Tuning a nanobody against a RelE/ParE family toxin

The target is a RelE/ParE family toxin from a type II toxin-antitoxin system in Verrucomicrobiota. The binding site spans several strands and adjoining loops, mixing hydrophobic and charged side chains.

Target sequence: MARVIWAETALRDLESIAEYIELEDPTAAKRVVRRVFEKTDQLIDFPESGSVPKLLRGTPYRRLISKPVLIYYRIEDEVAYVVHIVKEERAFDLSRIVESQK

Starting nanobody: QVQLVESGGGLVQAGDSLRVSCAGSGFTFGSYWMGWFRQAPGKEREFVASIDIDGRTYYADSVRGRFTISRDNAESMMYLQMNSLKPEDTAVYYCAAPNQATQDSEDDEASAYWGQGTQVTVSS

Backbone model:
């Protein structure tokens, strides 16, 4: 069982993305944020469930997908550190975000 | 707008040292991870070393203990010090940085920023 820790950078990343979505649909923005936290909470039981990005091969970093975002974390001594959240290129379309967050 | 330019490659003898550099512009150094990769003829590009936002460094097993990655945020430079070079280190060396605004989950390598590469050749 792992602990999950959020870096300040990851919290700022998520806030910035949510603020952008909120301009179009505040309810969709809240759903995206909730699903990101639900997804990262799953790392408590399954810290290795994320995939390894090609650019981060050879590192302890992994990635979770919570459309429309990607969640980058590293595993260290049974702790999952959430460090960076980025828009997923093909999923970050406000009309599709609204549809997919029902 | 993001640009990465490698330099410092050359021809050296086995056992020599060489330092390659990566000059970056269009983003804030130190805010994200950056890395060195290399590609030998007929092979896929492979991971060499990376430095993350916290300054932690990671190395491929084949270079651990011989290569040292470092970063000078004030000068927007990243370095790879290569010691005890071997012929199998012969490759084009690339620096890479992630696209900080958006990334392609199916091909993160294609969506990243890359330099044009610098050739390192180690003769036996």
């Amino acid at each position: 069982m792992a602990r999950v820790i959020w870096a300040e950078t990851a919290l700022r990343d998520l806030e910035s993305i949510a603020e952008y979505i909120e301009l179009e649909d505040p309810t969709a923005a809240k759903r995206v944020v909730r699903r990101v936290f639900e997804k990262t909470d799953q790392l408590i039981d399954f810290p290795e469930s994320g995939s390894v990005p090609k650019l981060l091969r050879g590192t302890p970093y992994r990635r979770l997908i919570s459309k429309p975002v990607l969640i980058y974390y590293r595993i260290e001594d049974e702790v999952a550190y959430v460090v960076h959240i980025v828009k997923e290129e093909r999923a970050f379309d406000l009309s599709r975000i609204v549809e997919s967050q029902k | 707008q993001v640009q990465l330019v490698e330099s410092g490659g050359g021809l050296v003898q086995a056992g020599d040292s060489l330092r390659v550099s990566c000059a970056g512009s269009g983003f804030t150094f130190g805010s994200y991870w950056m890395g060195w990769f290399r590609q030998a003829p007929g092979k896929e590009r492979e991971f060499v070393a990376s430095i993350d936002i916290d300054g932690r460094t990671y190395y491929a097993d084949s270079v651990r203990g011989r290569f040292t990655i470092s970063r000078d945020n004030a000068e927007s430079m990243m370095y790879l010090q290569m010691n005890s070079l071997k012929p199998e280190d012969t490759a084009v060396y690339y620096c890479a940085a992630p696209n900080q605004a958006t990334q392609d989950s199916e091909d993160d390598e294609a969506s990243a920023y890359w330099g044009q590469g610098t050739q390192v050749t180690v003769s036996s």

Numbering is sequential along each chain, rather than by an antibody scheme, and all mutations are in the nanobody. Every structure and outcome here is a computer prediction, not a measurement.

1. What do Y to F at position 32 (CDR1), T to R at 102 and S to P at 105 (both CDR3) do? Result: The variant ranks higher and becomes the current lead. Y32 contacted only target H84, whereas F32 also reaches L56, Y61, Y72 and V83. R102 trades hydrogen bonds to the backbone of target K87 and E89 for one to F92. P105 gives up serine's hydrogen bonds but adds packing against target I65. Better hydrophobic packing may explain the gain, though no mutation is isolated.

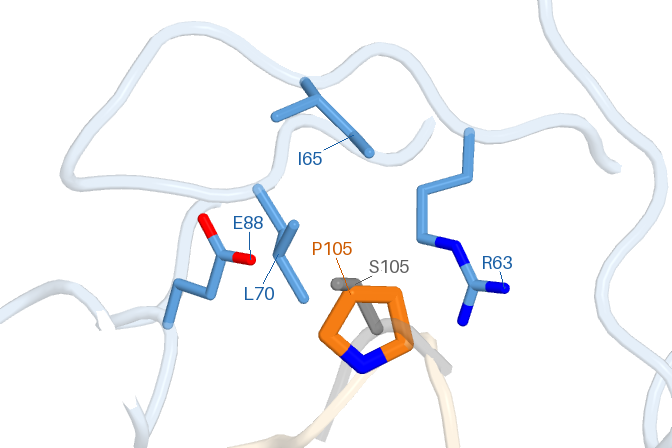
S to P at 105 near target R63, I65, L70 and E88, with the old side chain gray, the new orange and the target blue. In every panel, a dashed line is a polar contact in that particular model; a bond that most other predictions lack is treated as absent in the text.

2. How does D to F at position 108 in CDR3 fare? Result: A large predicted loss. D108 forms a salt bridge with target R63 and hydrogen-bonds to the K54 backbone. Phenylalanine can do neither, and resting against target P53, L55 and L56 apparently cannot compensate.

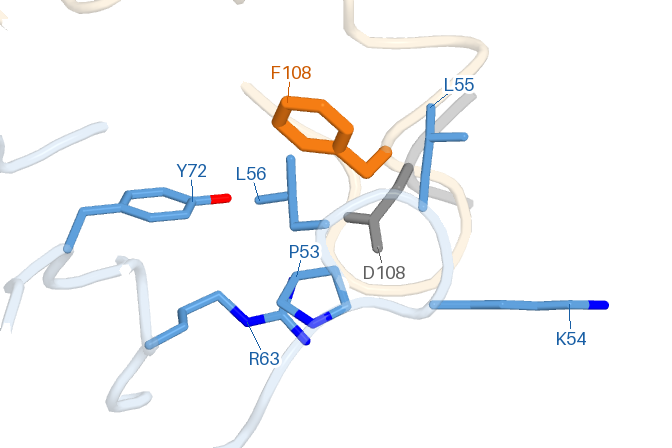
D to F at 108, with target K54, L55 and R63.

3. What about F to Y at position 32, with Q to L at both 100 and 103 in CDR3? Result: The variant ranks far lower. Y32 retreats to target H84 alone, perhaps because its hydroxyl suits the hydrophobic patch poorly. L100 sits closer to target H84 and V86, while L103 loses glutamine's hydrogen bonds to Y72, K87 and E89.

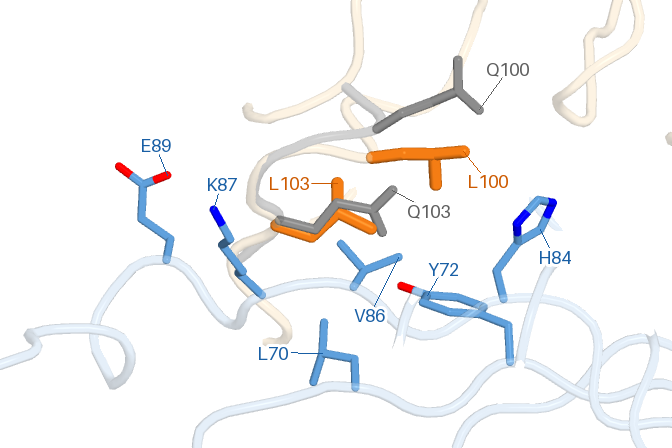
Q to L at 100 and 103, with target Y72, H84 and V86.

4. What follows from Y to D at position 58 (CDR2), P to L at 105 and D to Y at 108? Result: The combination is computed to be highly unfavorable. No reliable pose emerges. It removes both the ring lying against target T59, P60 and Y61 and the charge paired with R63, so either could contribute.

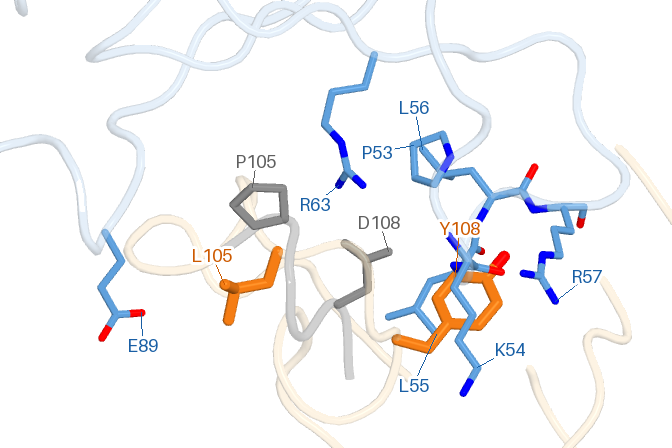
D to Y at 108 and P to L at 105, laid onto the earlier pose near target K54, L55 and R63.

5. How do F to Y at position 32, Y to F at 58 and R to A at 102 compare? Result: They are far inferior by the score. The model cannot place this variant confidently. The aromatic swaps only add or remove a hydroxyl, while alanine drops the long side chain lying along target K87 and E89. Their effects cannot be separated.

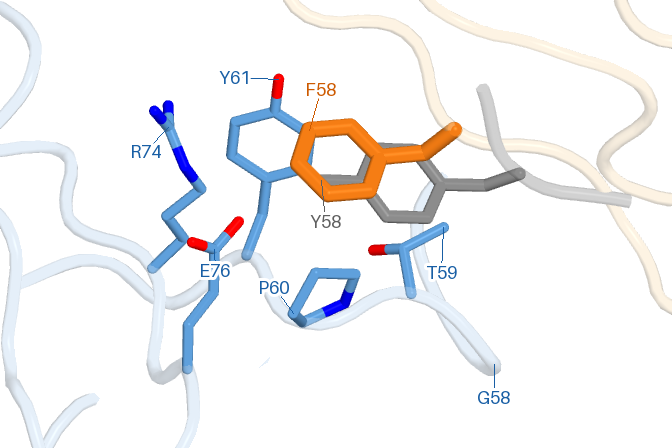
Y to F at 58, with target T59, P60 and Y61.

6. What does Y to L at position 58 do alone? Result: It is predicted to destabilize the complex greatly. The pose becomes uncertain. Leucine is hydrophobic but lacks a flat ring, suggesting that shape matters against target T59, P60 and Y61.

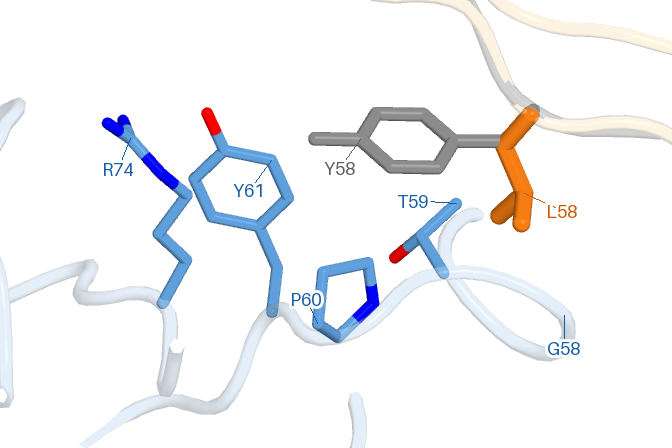
Y to L at 58, laid onto the earlier pose near target T59, P60 and Y61.

7. And Y to H at position 58? Result: This ranks far lower. Histidine touches the same target residues as tyrosine, so local contacts do not explain the drop. Binder F32 does lose target L56, Y61 and V83, hinting that the smaller, more polar ring alters the wider fit.

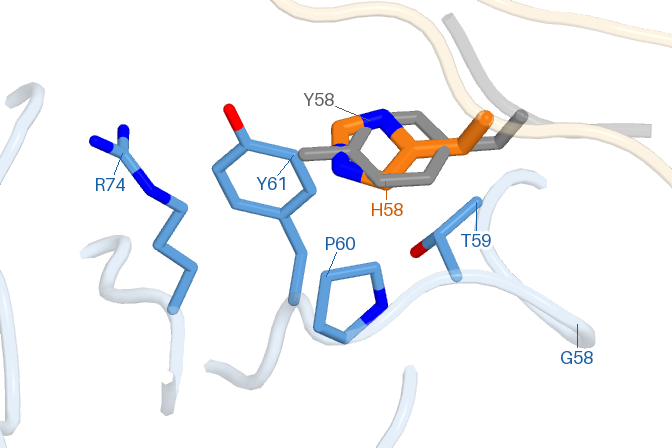
Y to H at 58, with target T59, P60 and Y61.

8. What comes of W to K at position 33 (CDR1), R to E at 56 (CDR2) and Q to W at 100? Result: The predicted loss is large. No dependable pose is found. Lysine replaces a ring covering target L55 and L56, and glutamate reverses the charge paired with target E76. Either could hurt, as could the added bulk at 100.

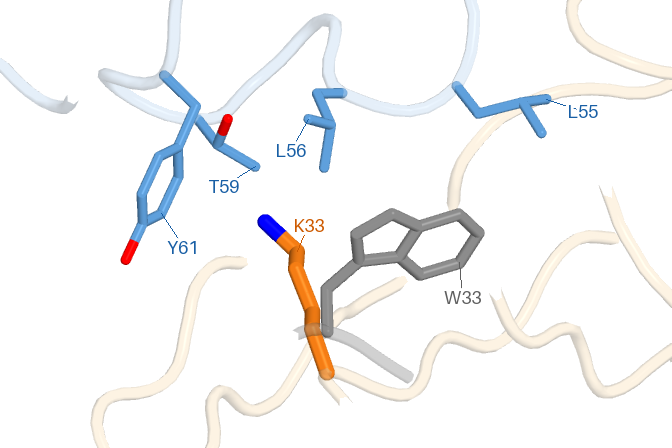
W to K at 33, laid onto the earlier pose near target L55 and L56.

9. What does Q to L at position 100 do alone? Result: It is superior by the score and joins the current lead. Glutamine only grazed target H84 and V86, whereas leucine settles against H84, plausibly a better nonpolar fit. Binder S31 gains a backbone hydrogen bond to target H84, and binder D52 a salt bridge with R74. The loss in variant 3 therefore probably came from its other mutations.

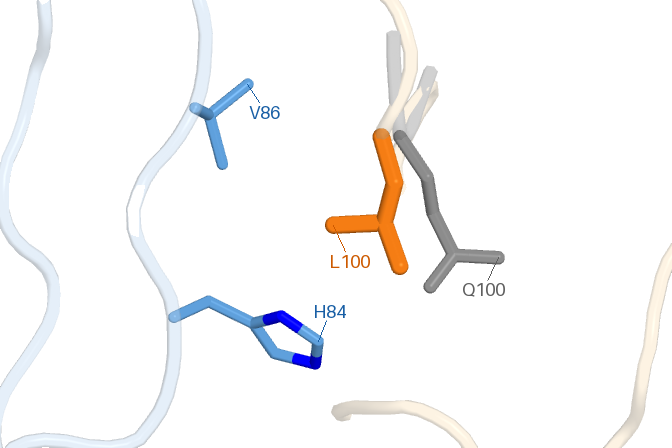
Q to L at 100, with target H84 and V86.

10. How does I to T at position 53 in CDR2 fare? Result: It is computed to be strongly unfavorable. Isoleucine rests against target T9, but the smaller, polar threonine merely brushes Y61. Binder D52 also loses its bridge to target R74, so I53 may help position the loop.

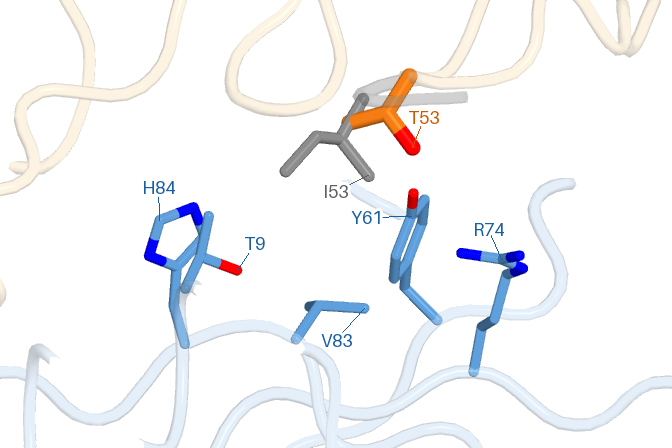
I to T at 53, with target T9, Y61 and R74.

11. What happens with R to T at position 102, Q to N at 103 and D to E at 104, all in CDR3? Result: The variant ranks far lower. The pose shifts: T102 bonds to target R63 instead of F92, and N103 leaves Y72 and V86 for L70 and E88. E104 loses aspartate's salt bridge with target R90. Even chemically conservative swaps may misalign this loop.

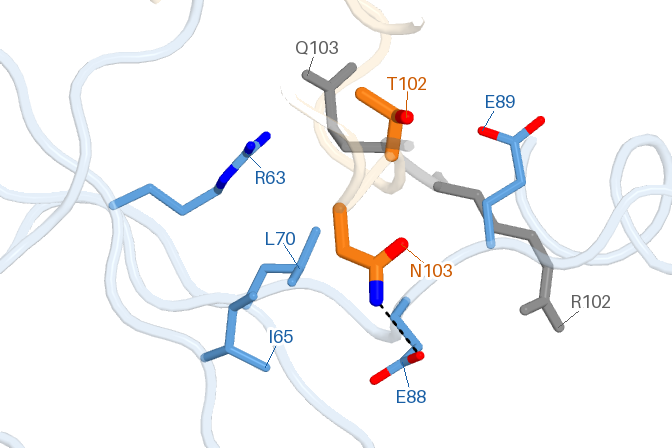
Q to N at 103 and R to T at 102, with the old binder laid onto the new pose near target R63, L70 and E88.

12. What about D to E at position 52 (CDR2), R to M at 56 and D to E at 108? Result: A large predicted loss. E52 keeps the hydrogen bond to target Y61 but loses the bridge to R74, and neutral M56 cannot pair with E76. E108 still engages target K54 and R63, making the lost CDR2 charge pairs the likelier cause.

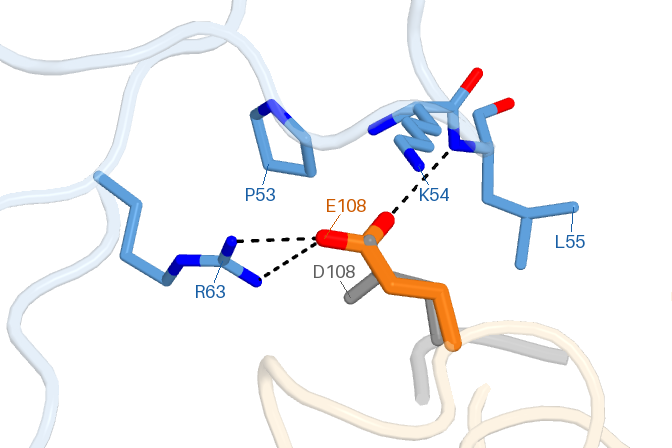
D to E at 108, with target P53, K54 and R63.

13. How do D to G at position 52, R to S at 56 and R to S at 102 perform? Result: They are predicted to destabilize the complex severely. The binder has no trustworthy placement. These small residues remove charges paired with target R74 and E76 and a side chain resting on E89, and each may contribute.

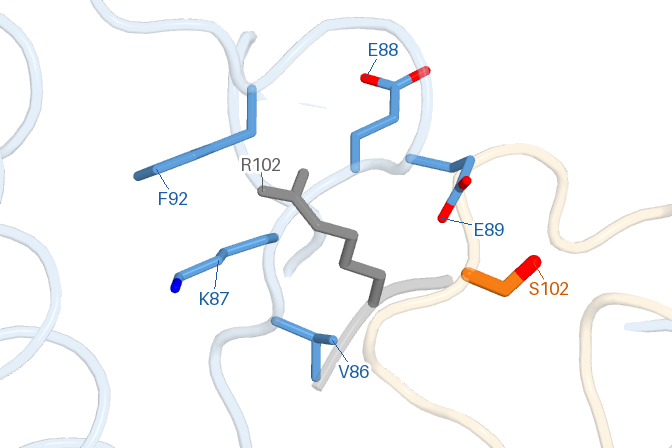
R to S at 102, laid onto the earlier pose near target E89 and F92.

14. What of D to H at position 52, Q to I at 103 and D to Y at 108? Result: The variant is far inferior by the score. Its pose is unresolved. It removes the acids facing target R74 and R63 and the amide bonded to Y72, polar roles the replacements probably cannot fill.

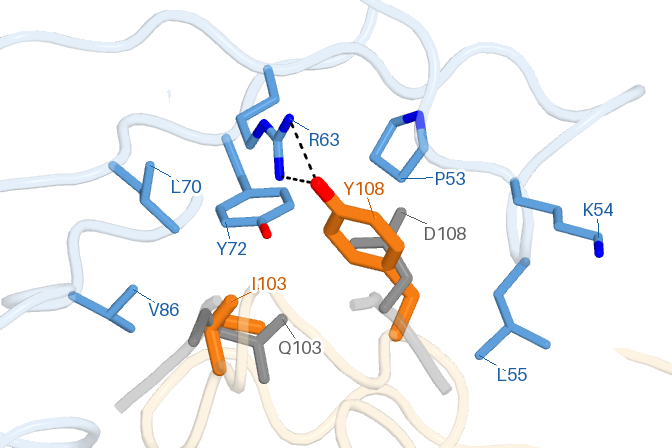
Q to I at 103 and D to Y at 108, with target K54, R63 and Y72.

15. What does P to D at position 105 do? Result: It ranks lower. Proline lies against target L70 and E88. Aspartate keeps L70 and adds a backbone hydrogen bond to target R63, but brings negative charge beside E88, as binder D104 now does too. Repulsion or lost loop rigidity may be responsible.

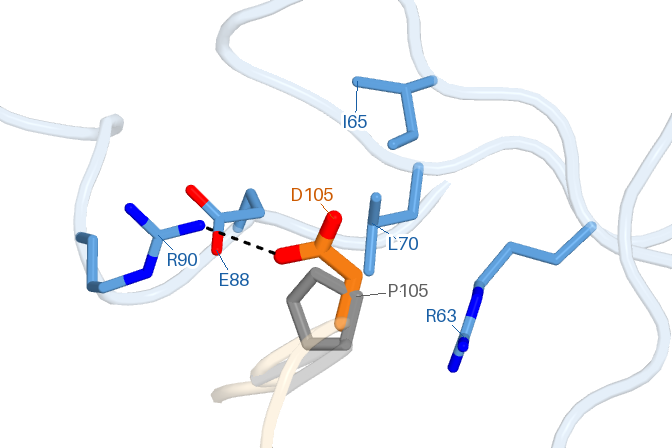
P to D at 105, with target R63, L70 and E88.

16. How do S to G at position 50 (CDR2), R to H at 102 and D to S at 108 fare? Result: They are computed to be very unfavorable. No convincing pose appears. S50 hardly reaches target T59, so losing arginine's contacts with E89 and F92, or aspartate's bridge to R63, seems more likely to matter.

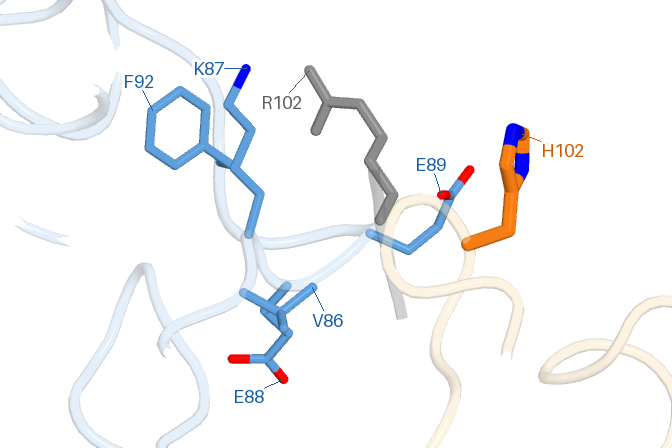
R to H at 102, laid onto the earlier pose near target E89 and F92.

17. What does Q to L at position 103 do alone? Result: A predicted loss. Leucine still lies against target Y72 and V86, but the hydrogen bond to Y72 and the backbone pairing with K87 disappear. Packing alone appears insufficient here.

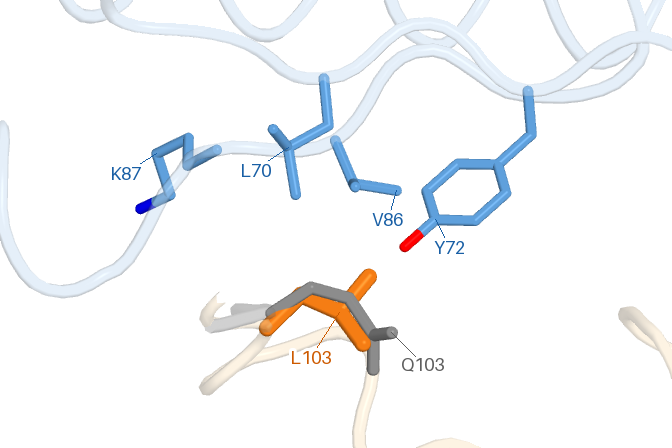
Q to L at 103, with target Y72, V86 and K87.

The best design is variant 9, carrying F32, L100, R102 and P105. It ranks far higher than the start, and its interface is confidently predicted.

Final sequence: QVQLVESGGGLVQAGDSLRVSCAGSGFTFGSFWMGWFRQAPGKEREFVASIDIDGRTYYADSVRGRFTISRDNAESMMYLQMNSLKPEDTAVYYCAAPNLARQDPEDDEASAYWGQGTQVTVSS

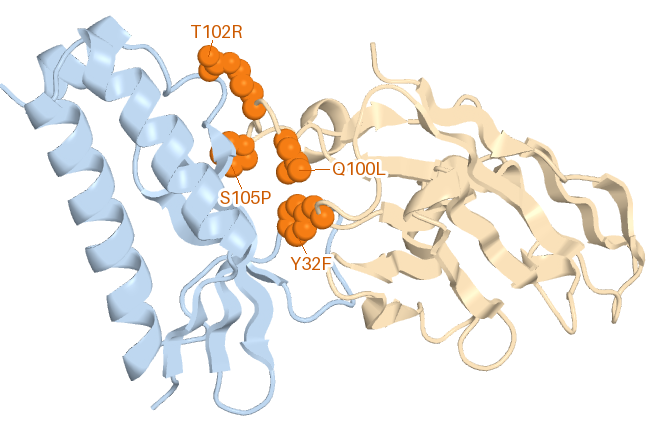
The final complex, with the target pale blue, the binder pale orange and side chains differing from the start as orange spheres.

What does this target want from a binder? The predictions favor hydrophobic side chains on its strands and nearby surface: F32 against target Y61, Y72, V83 and H84, L100 against H84, I53 against T9 and P105 against L70. They also favor tyrosine at 58, over target T59 and P60.

Polar anchors complete the modelled interface, with binder D108 meeting target R63 and K54, and Q103 bonding to Y72 and the K87 and E89 backbone. Evidence for F32, R102, W33 and the charge pairs of binder D52, R56 and D104 with target R74, E76 and R90 comes only from combined mutations. The predictions argue against replacing polar anchors with hydrophobic residues, shrinking positions 53 or 58, and placing an acid at 105 beside target E88.